Q: What makes this site hard to bind?

A: It is greasy and strongly charged at once. The target, a MarR family transcriptional regulator from Hyphomicrobiales, offers small hydrophobic patches among many arginines. A binder has to cover the patches while giving the arginines something better than water to interact with.

Q: These are the two starting sequences.
The target: MRSEDMKRTMTPGGEAAGKLIYEVLRLHGRLIAAGDALMADLGLSSARWQVLGTVAASGRPLTVPDLSRILGQSRQSLQRLVNEMVGDGLLRFTDNPGHRRSPFVEPTEAGRLLHVEVEARRIPWTEGIASRLGDVDTLAAVRTLARLRAVLERG
The 88-residue binder: MTEKEQKEYYEKEMEKIYFKSLYYFKKYLKKNPGASAEKKFKYFKLYSEVEIDQFFLFNNPSEKDKKLIREIFSKYYEKVKKEVEENE

Computed backbone of the complex, before any changes:
């Protein structure tokens, strides 16, 4: 069956889902590059920014397995990144009495202060983006993307 | 944690989400004074659903608990829907 013939068997929903997936893939590199540029004077990569932001914004202590689930990255990659950030004095491990082999990851005071600097840069950037988007359309997109994430996590 | 204690935890967390949703809803209403009741409620519901999805991501509750959480939050949807319809 030729590629064009297979495309003609798609439902409208399947065709739209394909467009969504490709748009996310095209955005990924641009978002990483934008984050690296935005935080360049802080010496903070997009990967470190995501970890710091997730830990700082959480209303409860998180473990590396929690971070892996939230960020969609392997436990091994996140463990190495968290260890580096602990070594740089941005994060610290704290005792997890419920699960001793999975300590909590929390920001240090230096990490908290860096996060303030991060937010000072991130907020104007997202406000600039928001001025070009509709509020309801943006929220609908976030919900659709979260549903896609949940579908991909099925299991 | 007992089922009663877990439900109380979810009730408190959903109340926090409700007040956060109201805060941004109030800003949305100020920015969009001519929006229909339908559009006003759609904003509140989408914002709240995004916050609830984030709560699920961070807390990883069971499917049974997700259903409970949505039932807890449903009263806030009914309240706000009624309010926006009454003010149109």
């Amino acid at each position: 069956m030729r590629s064009e013939d297979m495309k003609r068997t798609m439902t409208p929903g399947g065709e739209a889902a394909g467009k969504l997936i490709y748009e996310v893939l095209r955005l990924h590199g641009r978002l990483i590059a934008a984050g690296d540029a935005l935080m360049a004077d802080l010496g903070l990569s997009s990967a470190r920014w995501q970890v710091l932001g997730t830990v700082a914004a959480s209303g409860r202590p998180l473990t590396v397995p929690d971070l892996s689930r939230i960020l969609g990255q392997s436990r091994q990659s996140l463990q190495r990144l968290v260890n580096e950030m602990v070594g740089d004095g941005l994060l610290r491990f704290t005792d997890n009495p419920g699960h001793r082999r999975s300590p909590f990851v929390e920001p240090t005071e230096a990490g908290r202060l860096l996060h303030v600097e991060v937010e000072a840069r991130r907020i104007p950037w997202t406000e600039g983006i928001a001025s070009r988007l509709g509020d309801v359309d943006t929220l609908a997109a976030v919900r659709t993307l979260a549903r896609l994430r949940a579908v991909l996590e099925r299991g | 944690m007992t089922e009663k204690e877990q439900k109380e935890y979810y009730e408190k967390e959903m109340e926090k989400i409700y007040f956060k949703s109201l805060y941004y809803f109030k800003k949305y209403l100020k920015k969009n004074p001519g929006a229909s009741a339908e559009k006003k409620f759609k904003y509140f519901k989408l914002y709240s659903e995004v916050e609830i999805d984030q709560f699920f991501l961070f807390n990883n509750p069971s499917e049974k608990d997700k259903k409970l959480i949505r039932e807890i939050f449903s009263k806030y949807y009914e309240k706000v829907k009624k309010e926006v319809e009454e003010n149109e």
Where do they meet?

A: Mostly along the binder's second helix. Its Tyr43, Leu46 and Tyr47 lie over the target's Val136, Leu139 and Ala140, helped by Tyr28 from the first helix. Further along, Glu49 and Val50 meet the target's Arg143, and Leu57 to Asn60 reach its Ile70, Arg60 and Arg69. The structures and the binding outcomes alike are computational estimates, and nothing here has been measured.

Q: The first trial puts isoleucine in place of Phe58. That phenylalanine touches the target's Thr54, Ser58 and Ile70, and its backbone hydrogen-bonds to Arg60. Do we lose affinity?

A: No, the prediction is a plain gain, and the replacement joins the working design. Ile58 keeps Ile70, rests against Arg60, and its backbone now hydrogen-bonds to both Arg60 and Arg69. Elsewhere, the binder's Asp53 forms a salt bridge with the target's Arg143. These added polar contacts may explain the gain, though nothing separates their effects.

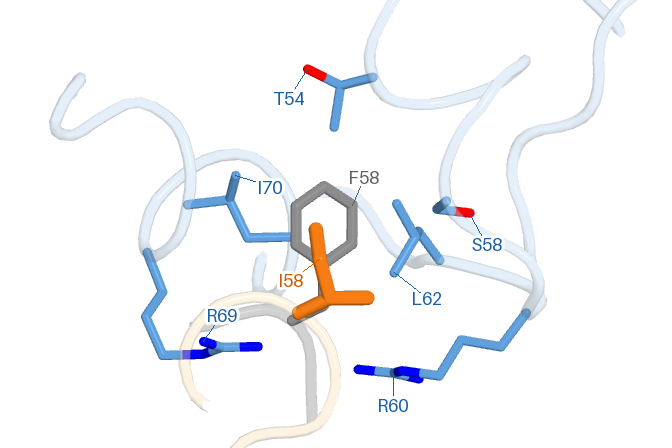
Isoleucine in place of Phe58, with the old side chain gray, the new one orange and the target's residues, including Ser58, Arg60, Arg69 and Ile70, in blue. Throughout, dashed lines are the polar contacts of just the one model drawn; the text follows the consensus of the predictions, so the two can differ.

Q: Next, tryptophan in place of Leu46, which sits mid-helix against the target's Leu139 and Ala140. Is this variant predicted to improve on the working design?

A: No, it is a large predicted step backward, so Leu46 stays. Trp46 still touches both residues and adds Arg143, while Ile58 loses its contact with Arg60. More contact doesn't help here; probably the bulky ring is too large for a place that leucine fills well.

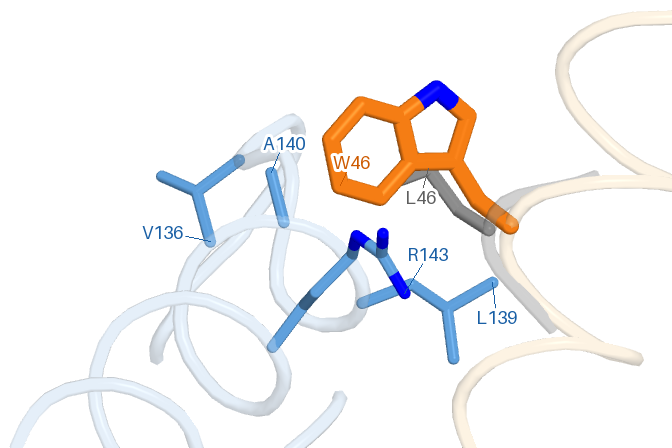
Tryptophan in place of Leu46, near the target's Val136, Leu139, Ala140 and Arg143.

Q: The third trial is glutamine in place of Glu63, on the third helix, where the glutamate has no lasting contact with the target. Does the binder attach better than before?

A: About as before, according to the prediction, and the working design is unchanged. Gln63 makes no lasting contact either. Removing a negative charge could matter near so many arginines, but at this position it seems to count for little.

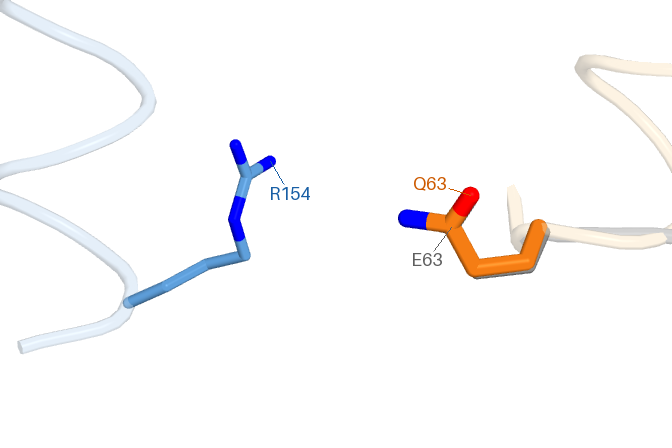
Glutamine in place of Glu63, with the target's Arg154 drawn.

Q: Now tyrosine in place of Asp53. The aspartate holds the salt bridge to the target's Arg143 and also touches Ala146. Good or bad for binding?

A: Neither, by the prediction, and Asp53 is kept. Tyr53 gives up the salt bridge but hydrogen-bonds to Arg147, lying against it and Ala146. One polar partnership with an arginine seems to make up for the other.

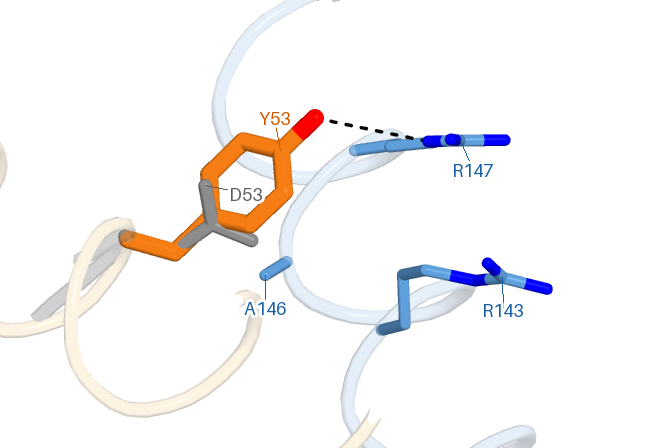
Tyrosine in place of Asp53, beside the target's Arg143, Ala146 and Arg147.

Q: Then alanine in place of Val50, whose side chain lies against the target's Val142 and Arg143. Does this cost affinity?

A: No, predicted affinity is about the same, and Val50 remains in the working design. Ala50 has only a faint contact with Val142. The lost hydrophobic surface is small, which may be why its absence hardly registers.

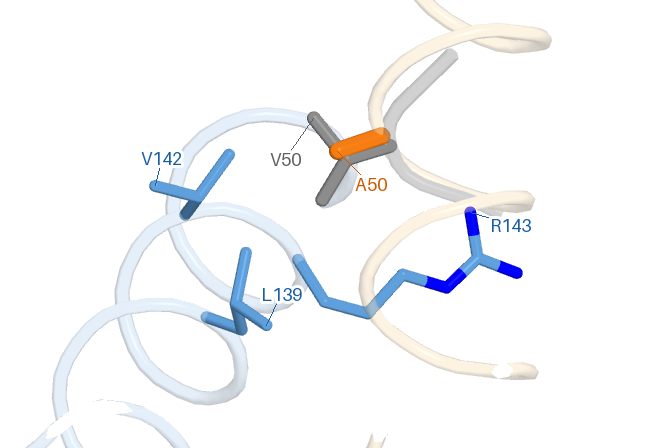
Alanine in place of Val50, near the target's Leu139, Val142 and Arg143.

Q: The sixth trial makes two replacements together: tyrosine in place of Lys45 on the second helix, and phenylalanine in place of Tyr77 on the third. Neither old residue has a lasting contact with the target. Is the pair predicted to be an improvement?

A: Yes, a plain one, and both replacements are carried forward. Tyr45 lies against the target's Arg143 and hydrogen-bonds to it, while Phe77 touches nothing on the target. Asp53 loses its salt bridge to that same arginine. An aromatic ring with a hydroxyl suits an arginine better than a like-charged lysine does, so Tyr45 is the likelier contributor, but the two were never tried apart.

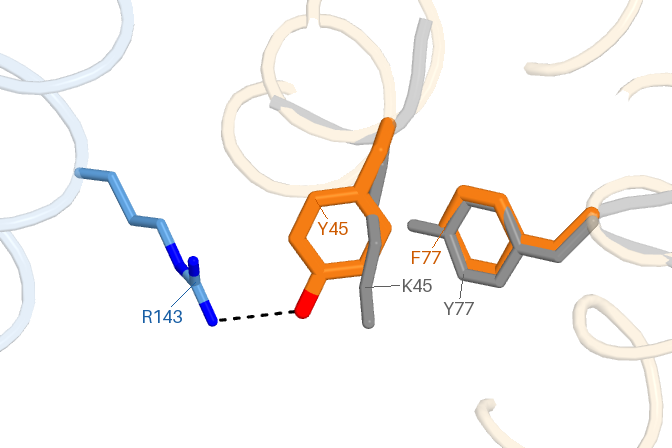
Tyrosine in place of Lys45 and phenylalanine in place of Tyr77, with the target's Arg143 drawn.

Q: Serine in place of Leu29 comes next. This leucine is on the first helix and has no lasting contact with the target. Does the binder attach better with serine?

A: Yes, plainly better by prediction, and Ser29 enters the working design. It doesn't touch the target either, so the contacts leave the gain unexplained.

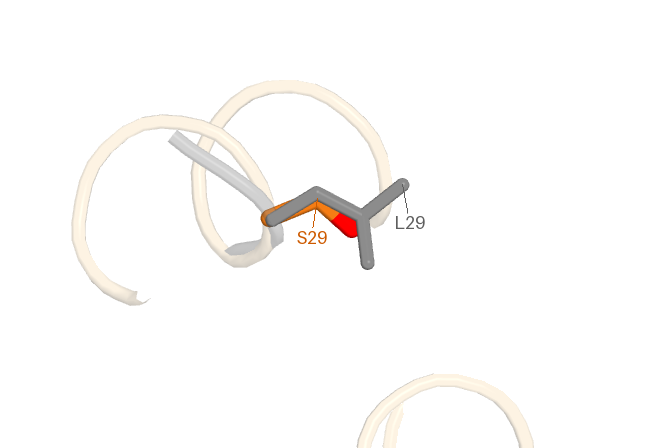
Serine in place of Leu29, with no target residue close enough to be drawn.

Q: Another pair: methionine in place of Tyr43, which covers the target's Asp135, Val136 and Leu139, and glutamine in place of Glu49, which lies against Arg143. Good or bad?

A: Bad, with a large predicted loss, so both old residues stay. Met43 keeps only Val136, while Gln49 still touches Arg143 but without a negative charge. Nearby, Tyr28 loses Asp135, and Lys39 and Lys42 lose Val136. The shrunken contact around residue 43 is a likely cause, but the lost charge may share the blame, since the two replacements came together.

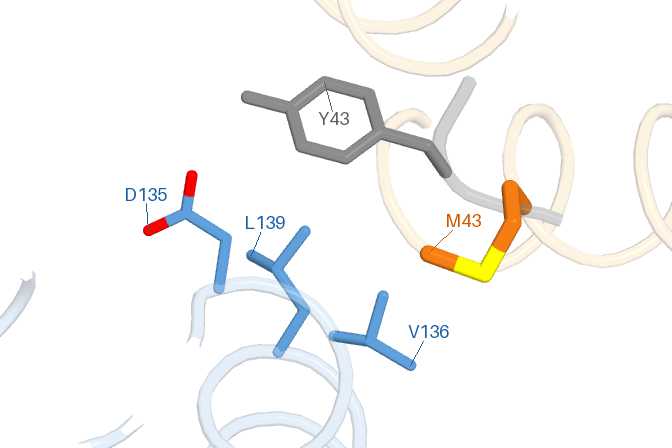
Methionine in place of Tyr43, near the target's Asp135, Val136 and Leu139.

Q: Back to Val50, still against the target's Val142 and Arg143, now with phenylalanine in its place. Do we lose affinity this time?

A: Yes, a great deal, by the prediction, and valine is kept. Phe50 touches Val142 but not Arg143, and the backbone of Ile58 loses its hydrogen bond to Arg69. Alanine was tolerated here, so the trouble is probably too much bulk.

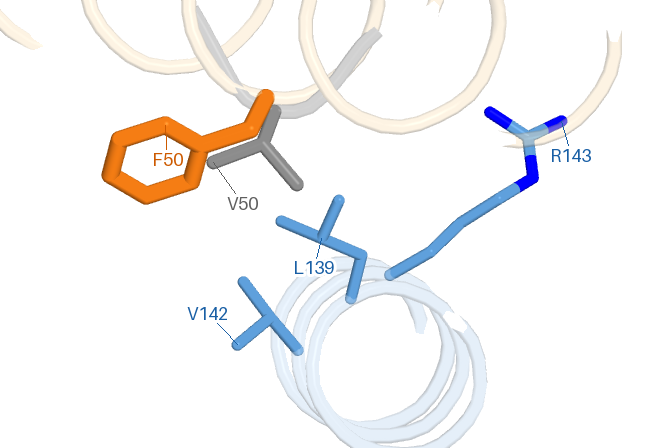
Phenylalanine in place of Val50, near the target's Leu139, Val142 and Arg143.

Q: The tenth trial is arginine in place of Tyr28, the first-helix residue that touches the target's Asp135 and Val136. Is it predicted to beat the working design?

A: No, it falls far behind, and Tyr28 stays. Arg28 has no lasting contact, even with the acidic Asp135 nearby. The binder's Tyr24 picks up Leu139, but Lys39 and Lys42 lose Val136 and Tyr43 loses Asp135. The likely reason is the loss of the tyrosine's own contacts, which a charged side chain doesn't replace.

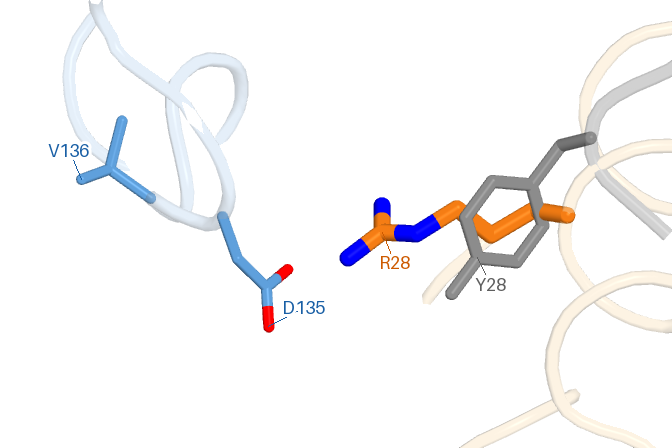
Arginine in place of Tyr28, near the target's Asp135 and Val136.

Q: What about leucine in place of Phe56, a second-helix residue without a lasting contact with the target? Does the binder attach better?

A: About as before, on the prediction, so Phe56 is retained. Leu56 doesn't reach the target either. One hydrophobic side chain replaces another away from the contacts, which fits the small effect.

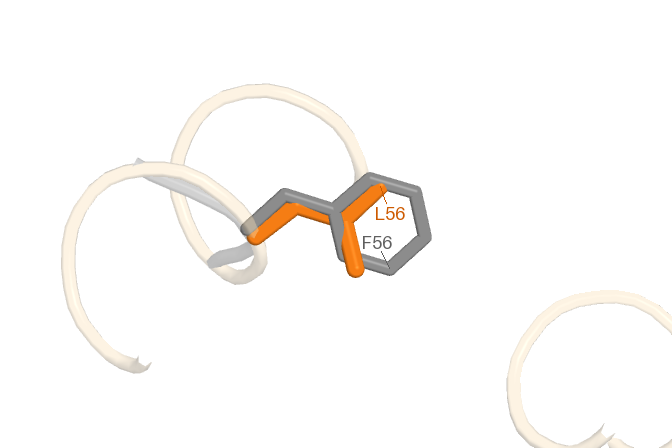
Leucine in place of Phe56, with no target residue close enough to be drawn.

Q: Now methionine in place of Tyr28, together with glutamine in place of Lys42. The tyrosine touches the target's Asp135 and Val136, and the lysine touches Val136. Good or bad for binding?

A: Bad, and by a wide margin in the prediction; neither is adopted. Met28 and Gln42 both lack lasting contacts. Tyr24 again gains Leu139, but Lys39 loses Val136, and Tyr43 loses both Val136 and Asp135. Lost cover over Val136 is the probable problem, though the pair can't show how much each replacement contributes.

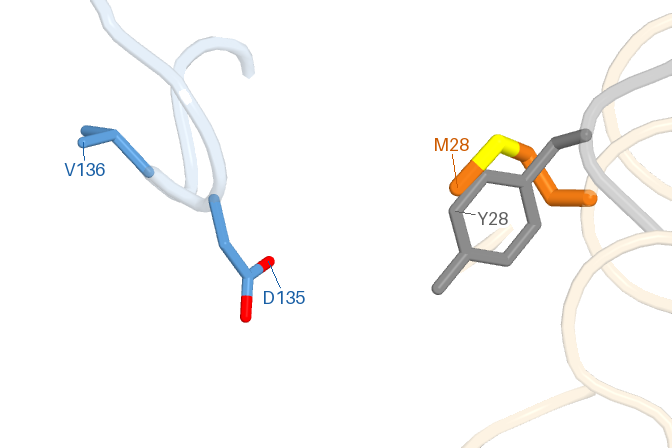
Methionine in place of Tyr28, near the target's Asp135 and Val136.

Q: Phenylalanine in place of Leu57 is next. The leucine lies against the target's Ile70 and Arg149, and its backbone hydrogen-bonds to Arg69. Does affinity suffer?

A: Yes, the predicted drop is large, and Leu57 stays. Phe57 keeps all those contacts and adds Glu153, yet Ile58 loses Ser58 of the target and Asn60 loses Arg69. The larger ring may disturb its neighbours more than its extra contact repays.

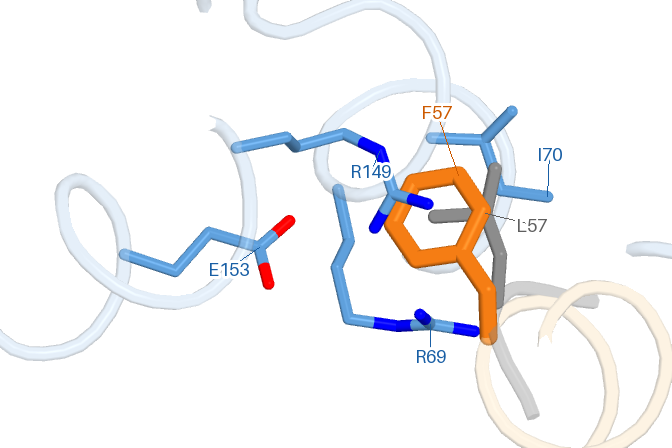
Phenylalanine in place of Leu57, near the target's Arg69, Ile70, Arg149 and Glu153.

Q: Leu46 returns, still against the target's Leu139 and Ala140, this time with valine in its place. Is that an improvement on the working design?

A: No, it is predicted to be far worse, and leucine stays. Val46 touches Leu139 and Arg143 but not Ala140. Tyr28 loses Asp135 and Val136, and Lys39 loses Val136. Valine is probably too short here, just as tryptophan seemed too large.

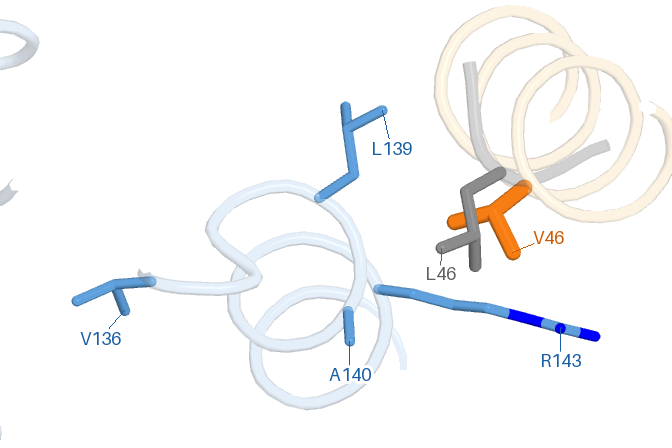
Valine in place of Leu46, near the target's Val136, Leu139, Ala140 and Arg143.

Q: The last trial puts tyrosine in place of Ile58, which touches the target's Ser58, Arg60 and Ile70, with backbone hydrogen bonds to Arg60 and Arg69. Does the binder attach better?

A: About as before, by prediction, so Ile58 stays. Tyr58 touches Thr54, Ser58 and Ile70, and its backbone keeps the bond to Arg60 but not the one to Arg69. The exchange of contacts seems to balance out.

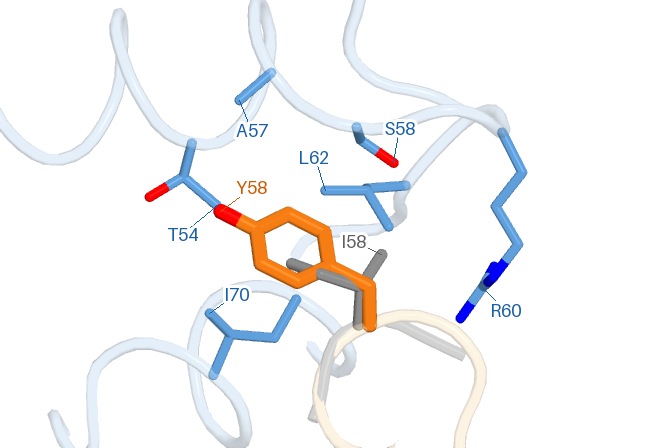
Tyrosine in place of Ile58, near the target's Thr54, Ser58, Arg60 and Ile70.

Q: Which design finishes best?

A: The one from the seventh trial, with Ile58, Tyr45, Phe77 and Ser29. It is predicted to bind far better than the start, and its modelled interface is confident.
The final binder: MTEKEQKEYYEKEMEKIYFKSLYYFKKYSKKNPGASAEKKFKYFYLYSEVEIDQFFLINNPSEKDKKLIREIFSKYFEKVKKEVEENE

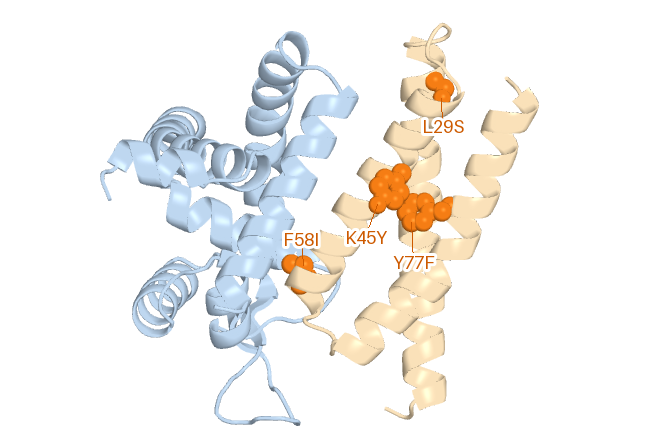
The whole final complex, with the target pale blue, the binder pale orange, and the side chains that differ from the start as orange spheres.

Q: So what does this target want from a binder?

A: The predictions favor a closely fitted hydrophobic strip with polar or aromatic partners for the arginines. Leucine suits position 46, over Leu139 and Ala140, where both a larger and a smaller side chain fail. Leucine also suits 57, beside Ile70 and Arg149, where phenylalanine fails. Position 50 accepts valine or alanine but not phenylalanine. Tyrosine at 28 is worth keeping for Asp135 and Val136; tyrosine at 43 probably is too, though its only test also changed Glu49. Near Arg143, tyrosine at 45 looks helpful, with the doubt that Phe77 arrived alongside it. Position 58 is more forgiving: isoleucine improves on phenylalanine, and tyrosine roughly matches isoleucine. What to avoid is added bulk at 46, 50 or 57, and any replacement that uncovers Val136. Serine at 29 is a reminder that a predicted gain can come from a residue that never touches the target.